# Mutating a minibinder against a clostridial SPOCS domain

The target was a SipL SPOCS domain-containing protein from Clostridia: MDCRQSSCPGPPDASKQITIDHPLVIPEEKPPQECILDYFVEFKFTKTKVISTNVTVGDPPQQLQKVIVMGKAQIFVKYVGDTEEGDQPVHAAHFNVPFDALIEWPGGPPAGTPVCVCATAEHFQIDPLDERHLFKVLVVKLDVFKK

The starting design was an 88-residue minibinder: GEEDFDEDDFEDDEEAIEEFSRVIKLITENDDFNKEVILELFVFVFDDHAEVFEEAGFDVEAFEEVLEELDADEVIDKLEDLAESLKR

Predicted structure:
């Protein structure tokens, strides 16, 4: 069971920073971009599970637990279309970008223990590379909370 | 015939194959999982998509019995083979 993204609770029990590397290409059925107006991202989680490893860490040794996190970043981009008429229409492009991670949790709870996960975009920037290709930097902090 | 499946069945098949392949990639990229964890992850993905696997004629219990006789590296190889076969 995943917690809602809009309110990450206090300090996480485990966390990891990831970069979501996936090119964004405006599809052919939409006009090419002339100007990027706005963009934002929402995160949806599809799978979370606490798993055990065969590794122990620390002194005294603790079993290294990990949390598998799978989901998608839903990216929305508003832009001005580059049309031959010059009418400057505003268009939107929607991208679903999958992501997955293993978050290390030394001394974490037993495998299968329910957890909440939360994602925060720590850096998100979209710049045009050309008429259809968008350069994206998306750095996400993934936080895990017990129950 | 039944080969003209509805679009929901088709989308579920593609999502199941993609998700299964991503889990196999995570397992393969990590050396610190023991065999029991690998099998648990396989079951985890299978339970979400059981109808897709069962419609393809896949016998989960027989496959799990084969995997129990293998070491972790062999299990990973078998799971990769399964993932590849599902793409067809």
């Amino acid at each position: 069971m995943d917690c809602r993204q809009s309110s990450c609770p206090g300090p996480p029990d485990a966390s990891k920073q990831i970069t979501i590397d996936h090119p964004l290409v405006i599809p052919e059925e939409k006009p090419p971009q002339e100007c990027i107006l706005d963009y934002f991202v929402e995160f949806k989680f599809t799978k979370t599970k606490v798993i055990s490893t065969n590794v122990t860490v620390g002194d005294p040794p603790q079993q290294l637990q990990k949390v598998i996190v799978m989901g998608k970043a839903q990216i929305f981009v508003k832009y001005v279309g580059d049309t031959e008429e010059g009418d400057q229409p505003v268009h939107a492009a929607h991208f679903n970008v999958p992501f997955d991670a293993l978050i290390e949790w030394p001394g974490g709870p037993p495998a299968g223990t329910p957890v909440c996960v939360c994602a925060t975009a720590e850096h998100f920037q979209i710049d045009p590379l050309d008429e259809r290709h968008l350069f994206k930097v998306l750095v996400v902090k993934l936080d895990v909370f017990k129950k | 015939g039944e080969e003209d499946f509805d679009e929901d069945d088709f989308e579920d098949d593609e999502e199941a194959i993609e998700e299964f392949s991503r889990v196999i990639k995570l397992i393969t990229e990590n050396d610190d999982f023991n065999k029991e964890v690998i099998l648990e992850l396989f079951v985890f993905v299978f339970d979400d998509h059981a109808e897709v696997f069962e419609e393809a004629g896949f016998d989960v219990e027989a496959f799990e019995e084969v995997l129990e006789e293998l070491d972790a590296d062999e299990v990973i190889d078998k799971l990769e083979d399964l993932a590849e076969s599902l793409k067809r």

The site lay mostly on the target's strands, where the hydrophobic Ile51, Ile68, Met70 and Leu102 were bordered by the positive Lys47, Lys49 and Lys66 and the negative Asp100 and Glu104. The binder met it mainly with two helices and the loop between them.

None of these binders was made or measured; all structures and outcomes were computed. A script chose the mutations, and each variant was built on the running best and compared with it. Mutated residues always belong to the binder, and their contact partners to the target.

## 1. Leu26 to Ile, Leu41 to Lys

Leu26, in the first helix, rested against the target's Ile68, Asp100 and Leu102, while Leu41, in the second, met Ile51 and Ile68. The variant ranked worse than the start and had no reliable binding pose. A charged lysine probably suits those isoleucines poorly, though the branching of Ile26 may also have hurt.

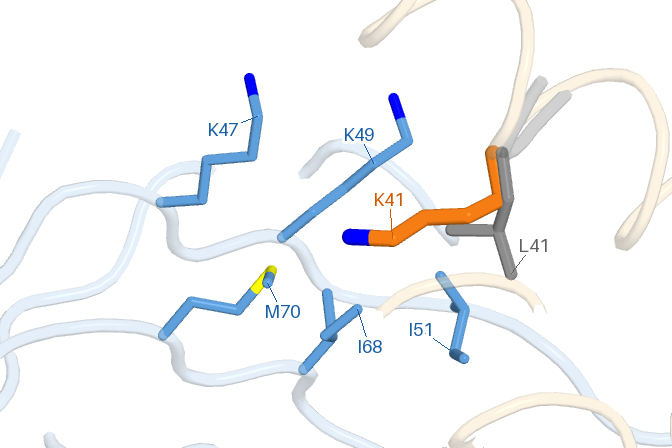
Leu41 to Lys on the earlier pose near Ile51 and Ile68, with the old side chain gray, the new one orange and target residues blue. In every panel, a dashed line is a polar contact in that particular model; the text goes by what most predictions agree on, which may be fewer bonds.

## 2. Leu26 to Gln, Asp31 to Phe

Leu26 again began against Ile68, Asp100 and Leu102, and Asp31, in the connecting loop, only grazed Asn54. The calculation disfavored the pair and could not place the binder with confidence. A polar amide may be a poor substitute for leucine on this largely hydrophobic spot, but Phe31 could share the blame.

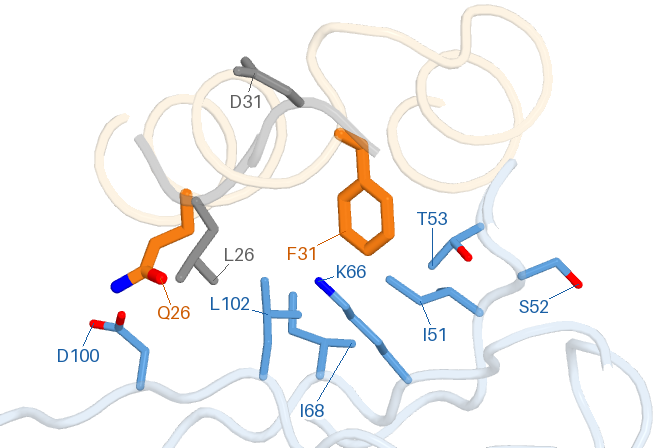
Leu26 to Gln and Asp31 to Phe on the earlier pose, with the target's Ile68, Asp100 and Leu102.

## 3. Glu19 to Asp, Asn30 to Ser

Glu19, in the first helix, touched Met70 and formed a salt bridge with Lys47. Asn30, in the loop, hydrogen-bonded to Lys66 and lay against Leu102. These mutations were predicted to weaken binding, and the pose became uncertain. Both shorten a side chain, so either might have left a partner out of reach.

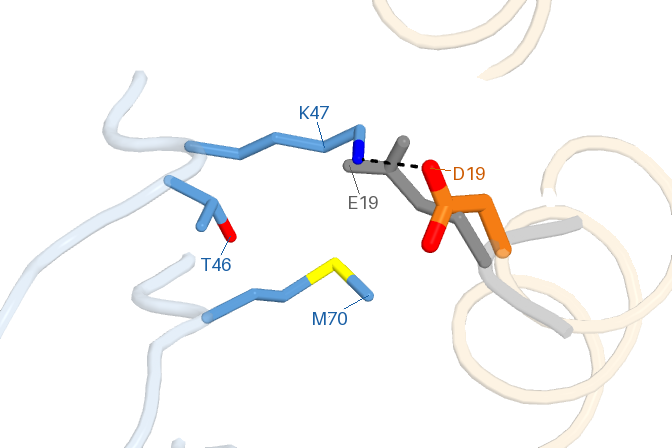
Glu19 to Asp, with the target's Thr46, Lys47 and Met70.

## 4. Asp48 to Gln

Asp48, at the end of the second helix, lay against Lys47 and paired with its charge. The variant came out behind, with no dependable pose. Glutamine is neutral, which suggests that this particular design relied on the salt bridge.

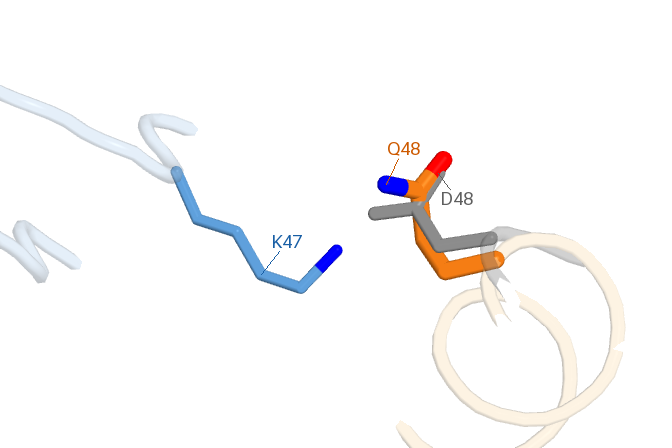
Asp48 to Gln on the earlier pose, beside the target's Lys47.

## 5. Phe33 to Leu, Leu41 to Ile

The loop's Phe33 spread over Ile51, Thr53, Lys66 and Leu102, and Leu41 covered Ile51 and Ile68. This variant ranked better and became the running best.

Leu33 kept only Lys66, and Ile41 only Ile51. Elsewhere, the binder's Val45 reached Met70, its Arg22 moved from Met70 to Pro98, and its Asp32 left Val55. Both replacements stayed hydrophobic and perhaps let the binder settle more comfortably, but the contacts do not explain the gain or show which mattered.

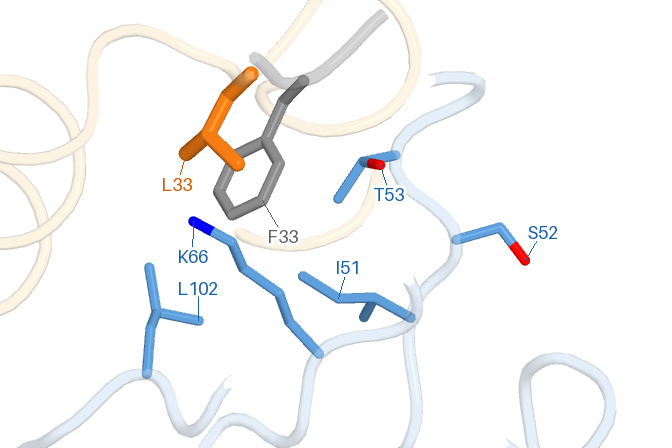
Phe33 to Leu, with the target's Ile51, Thr53, Lys66 and Leu102.

## 6. Glu3 to Trp, Glu40 to Tyr

Glu3, in the N-terminal tail, brushed the target's Lys30. Glu40, in the second helix, made a salt bridge with Lys49. The variant ranked far worse and yielded no trustworthy pose. Losing the charge pair is a plausible cause, although a bulky tryptophan in the tail may have contributed.

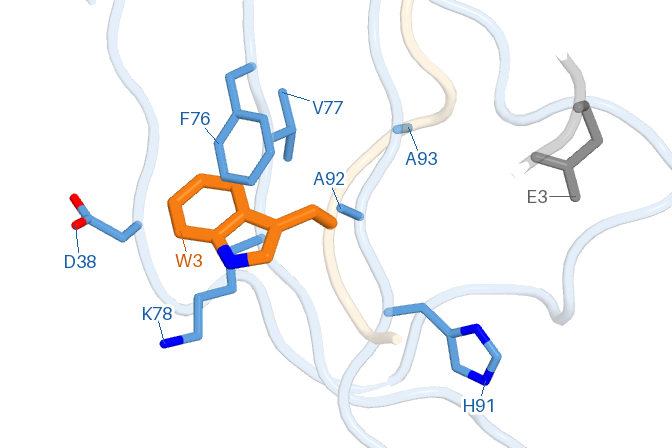
Glu3 to Trp on the earlier pose, near the target's Phe76, Lys78 and His91.

## 7. Arg22 to Asn, Ile41 to Val

Arg22, in the first helix, lay on Pro98 and formed a salt bridge with Asp100, while Ile41 touched Ile51. The combination was predicted to be harmful, and no convincing pose emerged. Asparagine lacks arginine's reach and charge, and valine offers less hydrophobic surface, so either could be responsible.

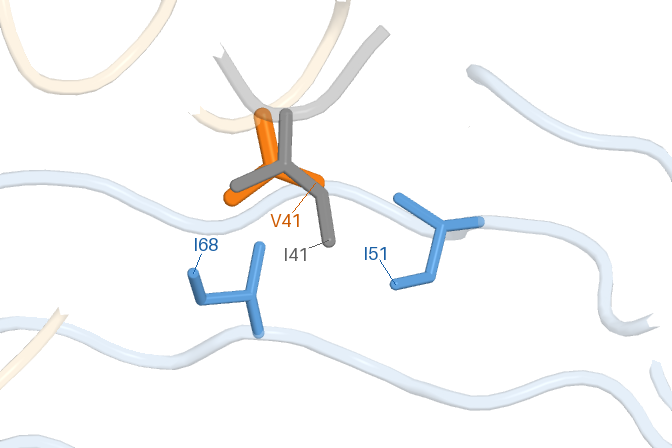
Ile41 to Val, with the target's Ile51 and Ile68.

## 8. Glu18 to Ile

Glu18 sat in the first helix without a lasting target contact. The variant came out behind in the prediction. Ile18 only skimmed Pro98, which leaves the loss unexplained; an exposed, branched hydrophobic residue may simply suit this helix less well.

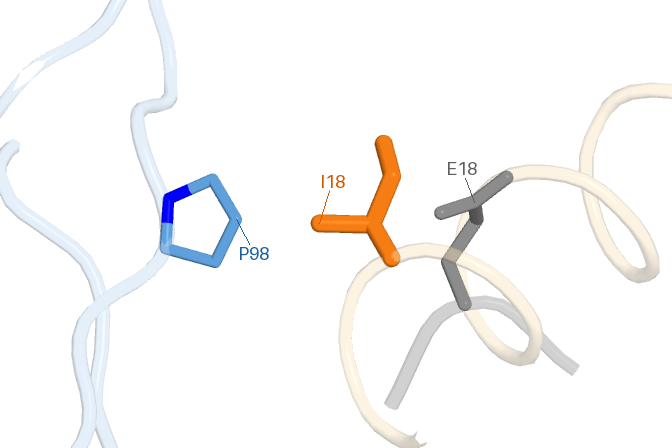
Glu18 to Ile, near the target's Pro98.

## 9. Glu19 to Gly, Asn30 to Gln

Glu19 still engaged Lys47 and Met70, and Asn30 still met Lys66 and Leu102. The calculation disfavored this variant.

Gln30 preserved the contacts of asparagine, whereas Gly19 lost those of glutamate and just grazed Asp100. The pose shifted, and the binder's Asp32 regained Val55. Glycine tends to destabilize helices, making it the likelier culprit, though it was not tried alone.

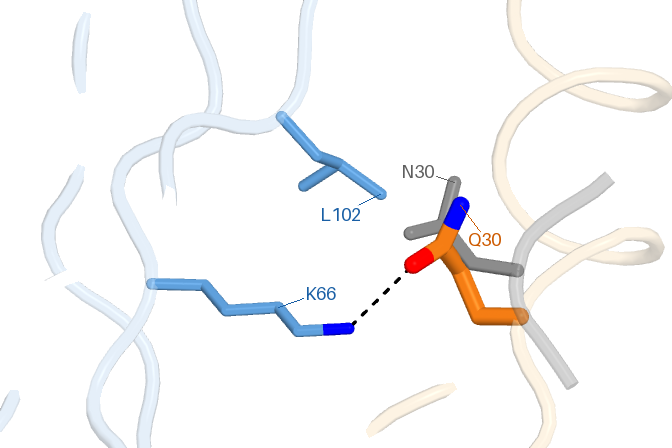
Asn30 to Gln, with the target's Lys66 and Leu102.

## 10. Glu15 to Leu, Glu36 to Asn

Glu15, in the first helix, formed a salt bridge with Lys72, and Glu36, in the second, lightly touched Asn54. Binding was predicted to weaken, and the binder's placement was unclear. Removing these negative charges may have reduced attraction to a lysine-rich surface.

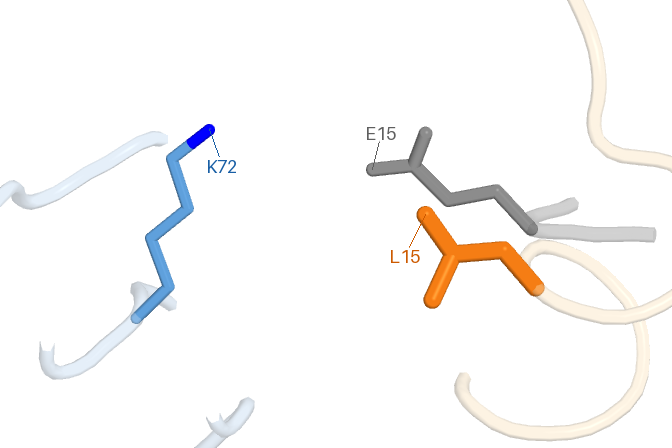
Glu15 to Leu, beside the target's Lys72.

## 11. Arg22 to Asp, Asp32 to Asn

Arg22 met Pro98 and Asp100. The loop's Asp32 paired with Lys66 but also sat near the like-charged Glu104. This variant fell far behind in the prediction, without a credible pose. Asp22 would probably repel the target's Asp100, and Asn32 cannot form a salt bridge. Both replacements of Arg22 ranked poorly, though each came with another mutation.

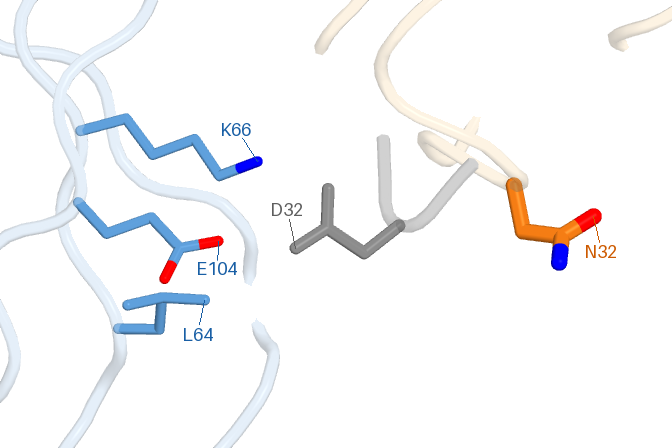
Asp32 to Asn on the earlier pose, with the target's Leu64, Lys66 and Glu104.

## 12. Val45 to Ala, His49 to Tyr

Val45, in the second helix, rested on Met70, and His49, just past that helix, brushed Lys47. The calculation favored the pair, and both were carried forward.

Ala45 kept Met70, while Tyr49 found no steady partner. The binder's Ile41 reached Ile68, its Phe44 gained a backbone hydrogen bond with Lys47, and its Glu19 lost Lys47 and Met70. The small, helix-friendly alanine may have let the second helix sit closer, but its effect cannot be separated from the tyrosine's.

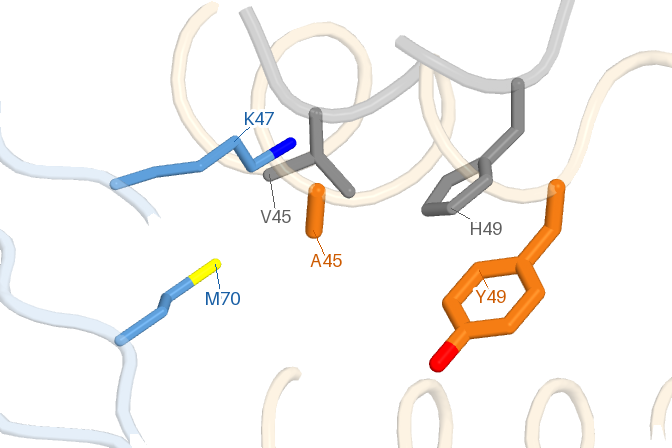
Val45 to Ala and His49 to Tyr, with the target's Lys47 and Met70.

## 13. Asp4 to Gly, Glu18 to Ile

Neither Asp4, in the tail, nor Glu18 had a steady hold on the target. The variant ranked worse. The new residues made no lasting contacts either, although the binder's Val23 picked up Met70. The contacts offer no explanation, but the result agrees with Ile18 being disfavored on its own.

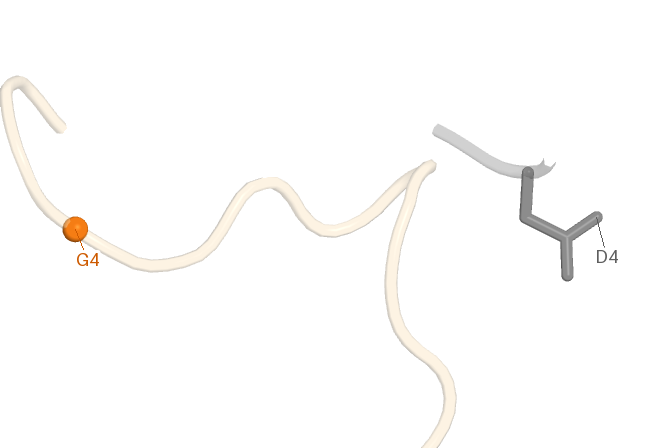
Asp4 to Gly, with the old binder laid onto the new pose and no target residue close enough to draw.

## 14. Glu2 to Pro, Glu40 to Lys

Glu2, in the tail, had no regular partner, while Glu40 paired with Lys49 and touched Ile51. The calculation strongly disfavored this variant and left its pose unresolved. Lys40 would probably repel the target's Lys49. Both variants lacking Glu40 ranked far worse, pointing to that position, although both also changed the tail.

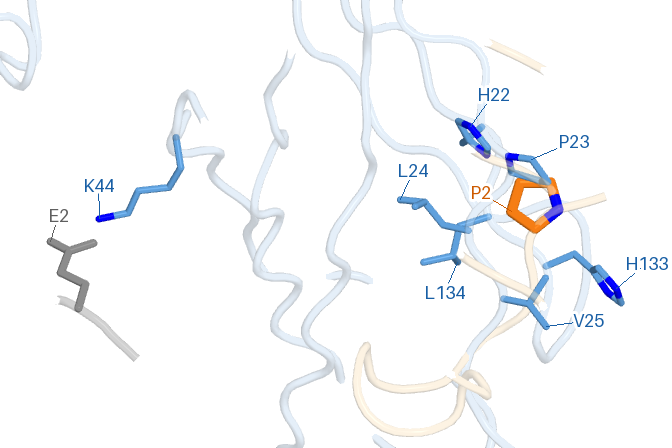
Glu2 to Pro on the earlier pose, near the target's His22, Pro23 and Leu24.

## 15. Glu19 to Leu, Val37 to Asn

By now Glu19 lay near the like-charged Asp100, and Val37, in the second helix, made only glancing contact with Ile51 and Ser52. The mutations were predicted to strengthen binding, and both joined the running best.

Asn37 hydrogen-bonded to the backbone of Ser52, a natural role for an amide beside a strand. Leu19 had no steady contact but may have relieved repulsion. Unlike the earlier aspartate and glycine, it favors helices, and it arrived after the salt bridge at this position was already gone. Either mutation could have helped.

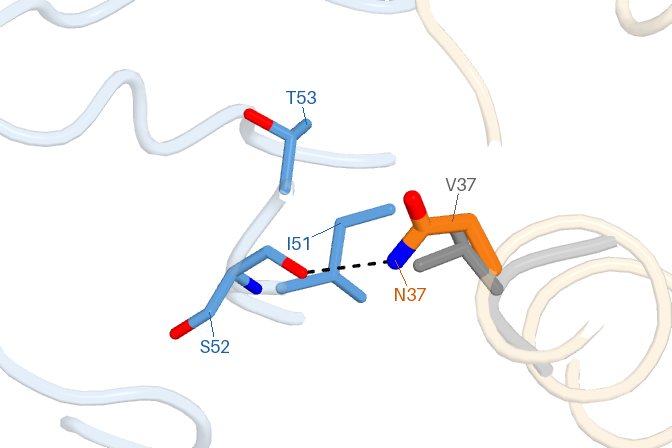
Val37 to Asn, with the target's Ile51, Ser52 and Thr53.

## 16. Leu33 to His, Phe46 to Met

Leu33 leaned on Lys66, while Phe46, in the second helix, made no consistent target contact. The variant ranked far worse and could not be positioned reliably. Polar histidine may fit badly where phenylalanine and leucine had served, or Met46 may have disturbed the binder's own packing.

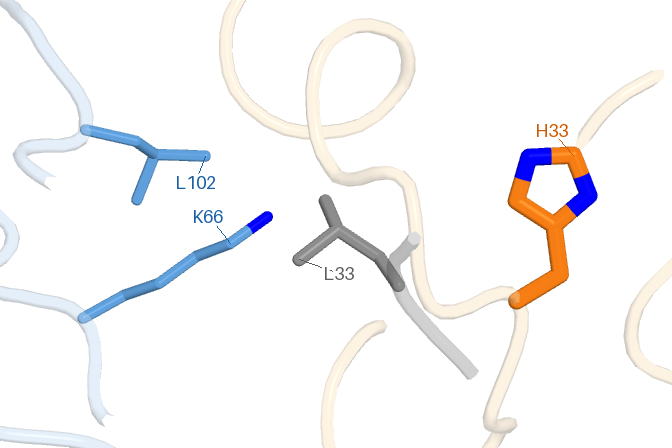
Leu33 to His, with the target's Lys66 and Leu102.

## 17. Asp48 to Gln

Asp48 still formed its salt bridge with Lys47. The variant came out far ahead in the prediction and became the running best.

The pose shifted, with Gln48 hydrogen-bonding to Thr46 and the binder's Asp47 taking over the salt bridge to the target's Lys47. The binder's Leu33 gained Leu102 and its Asn37 gained Ile51, while its Phe44 and Ala45 lost backbone hydrogen bonds with Lys47. The same mutation had ranked worse in variant 4, so the intervening changes, perhaps the nearby Ala45 and Tyr49, probably made this arrangement accessible.

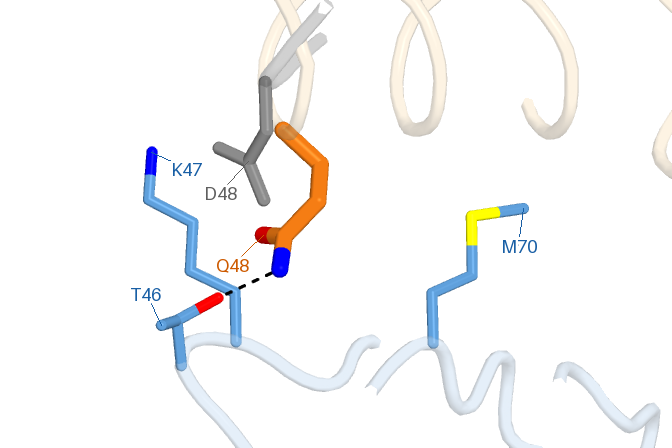
Asp48 to Gln, with the old binder laid onto the new pose, beside the target's Thr46, Lys47 and Met70.

## What the target wants

The best design overall was variant 17: GEEDFDEDDFEDDEEAIELFSRVIKLITENDDLNKENILEIFVFAFDQYAEVFEEAGFDVEAFEEVLEELDADEVIDKLEDLAESLKR

It carried Leu19, Leu33, Asn37, Ile41, Ala45, Gln48 and Tyr49, ranked far better than the start, and had a confidently predicted interface.

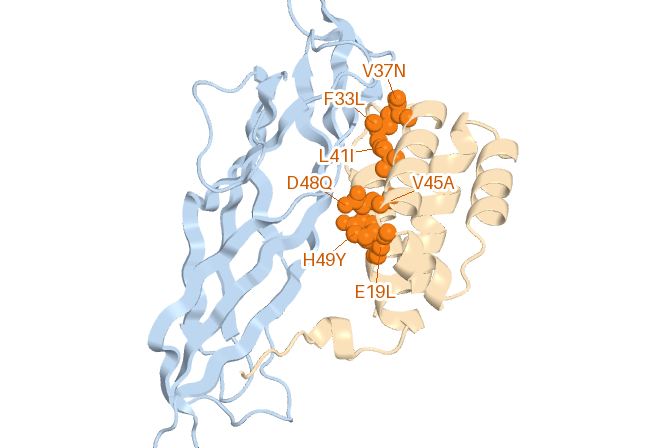
The final complex, with the target pale blue, the binder pale orange and side chains that differ from the start as orange spheres.

The predictions favor a hydrophobic center. In the last model, the binder's Leu26, Leu33 and Ile41 gathered on the target's Leu102, with Ile41 also covering Ile51 and Ile68. Its Phe44 stretched from the target's Lys47 and Lys49 to Ile68 and Met70, and Ala45 and Tyr49 also met Met70.

Around that center, they favor matched charges and amides: the binder's Arg22 against Asp100, Asp32 and Asn30 against Lys66, Asp47 against Lys47, and Asn37 against the Ser52 backbone. Keeping Glu40 was favored too, though it ended up on Ile51 without its salt bridge. Gln48, reaching Thr46, was favored only once other mutations were in place.

The predictions argue against polar or charged residues at binder positions 26, 33 and 41, against losing the charges at 22 and 40, and against isoleucine at 18. Only the last was isolated, so the others remain inferences from paired mutations.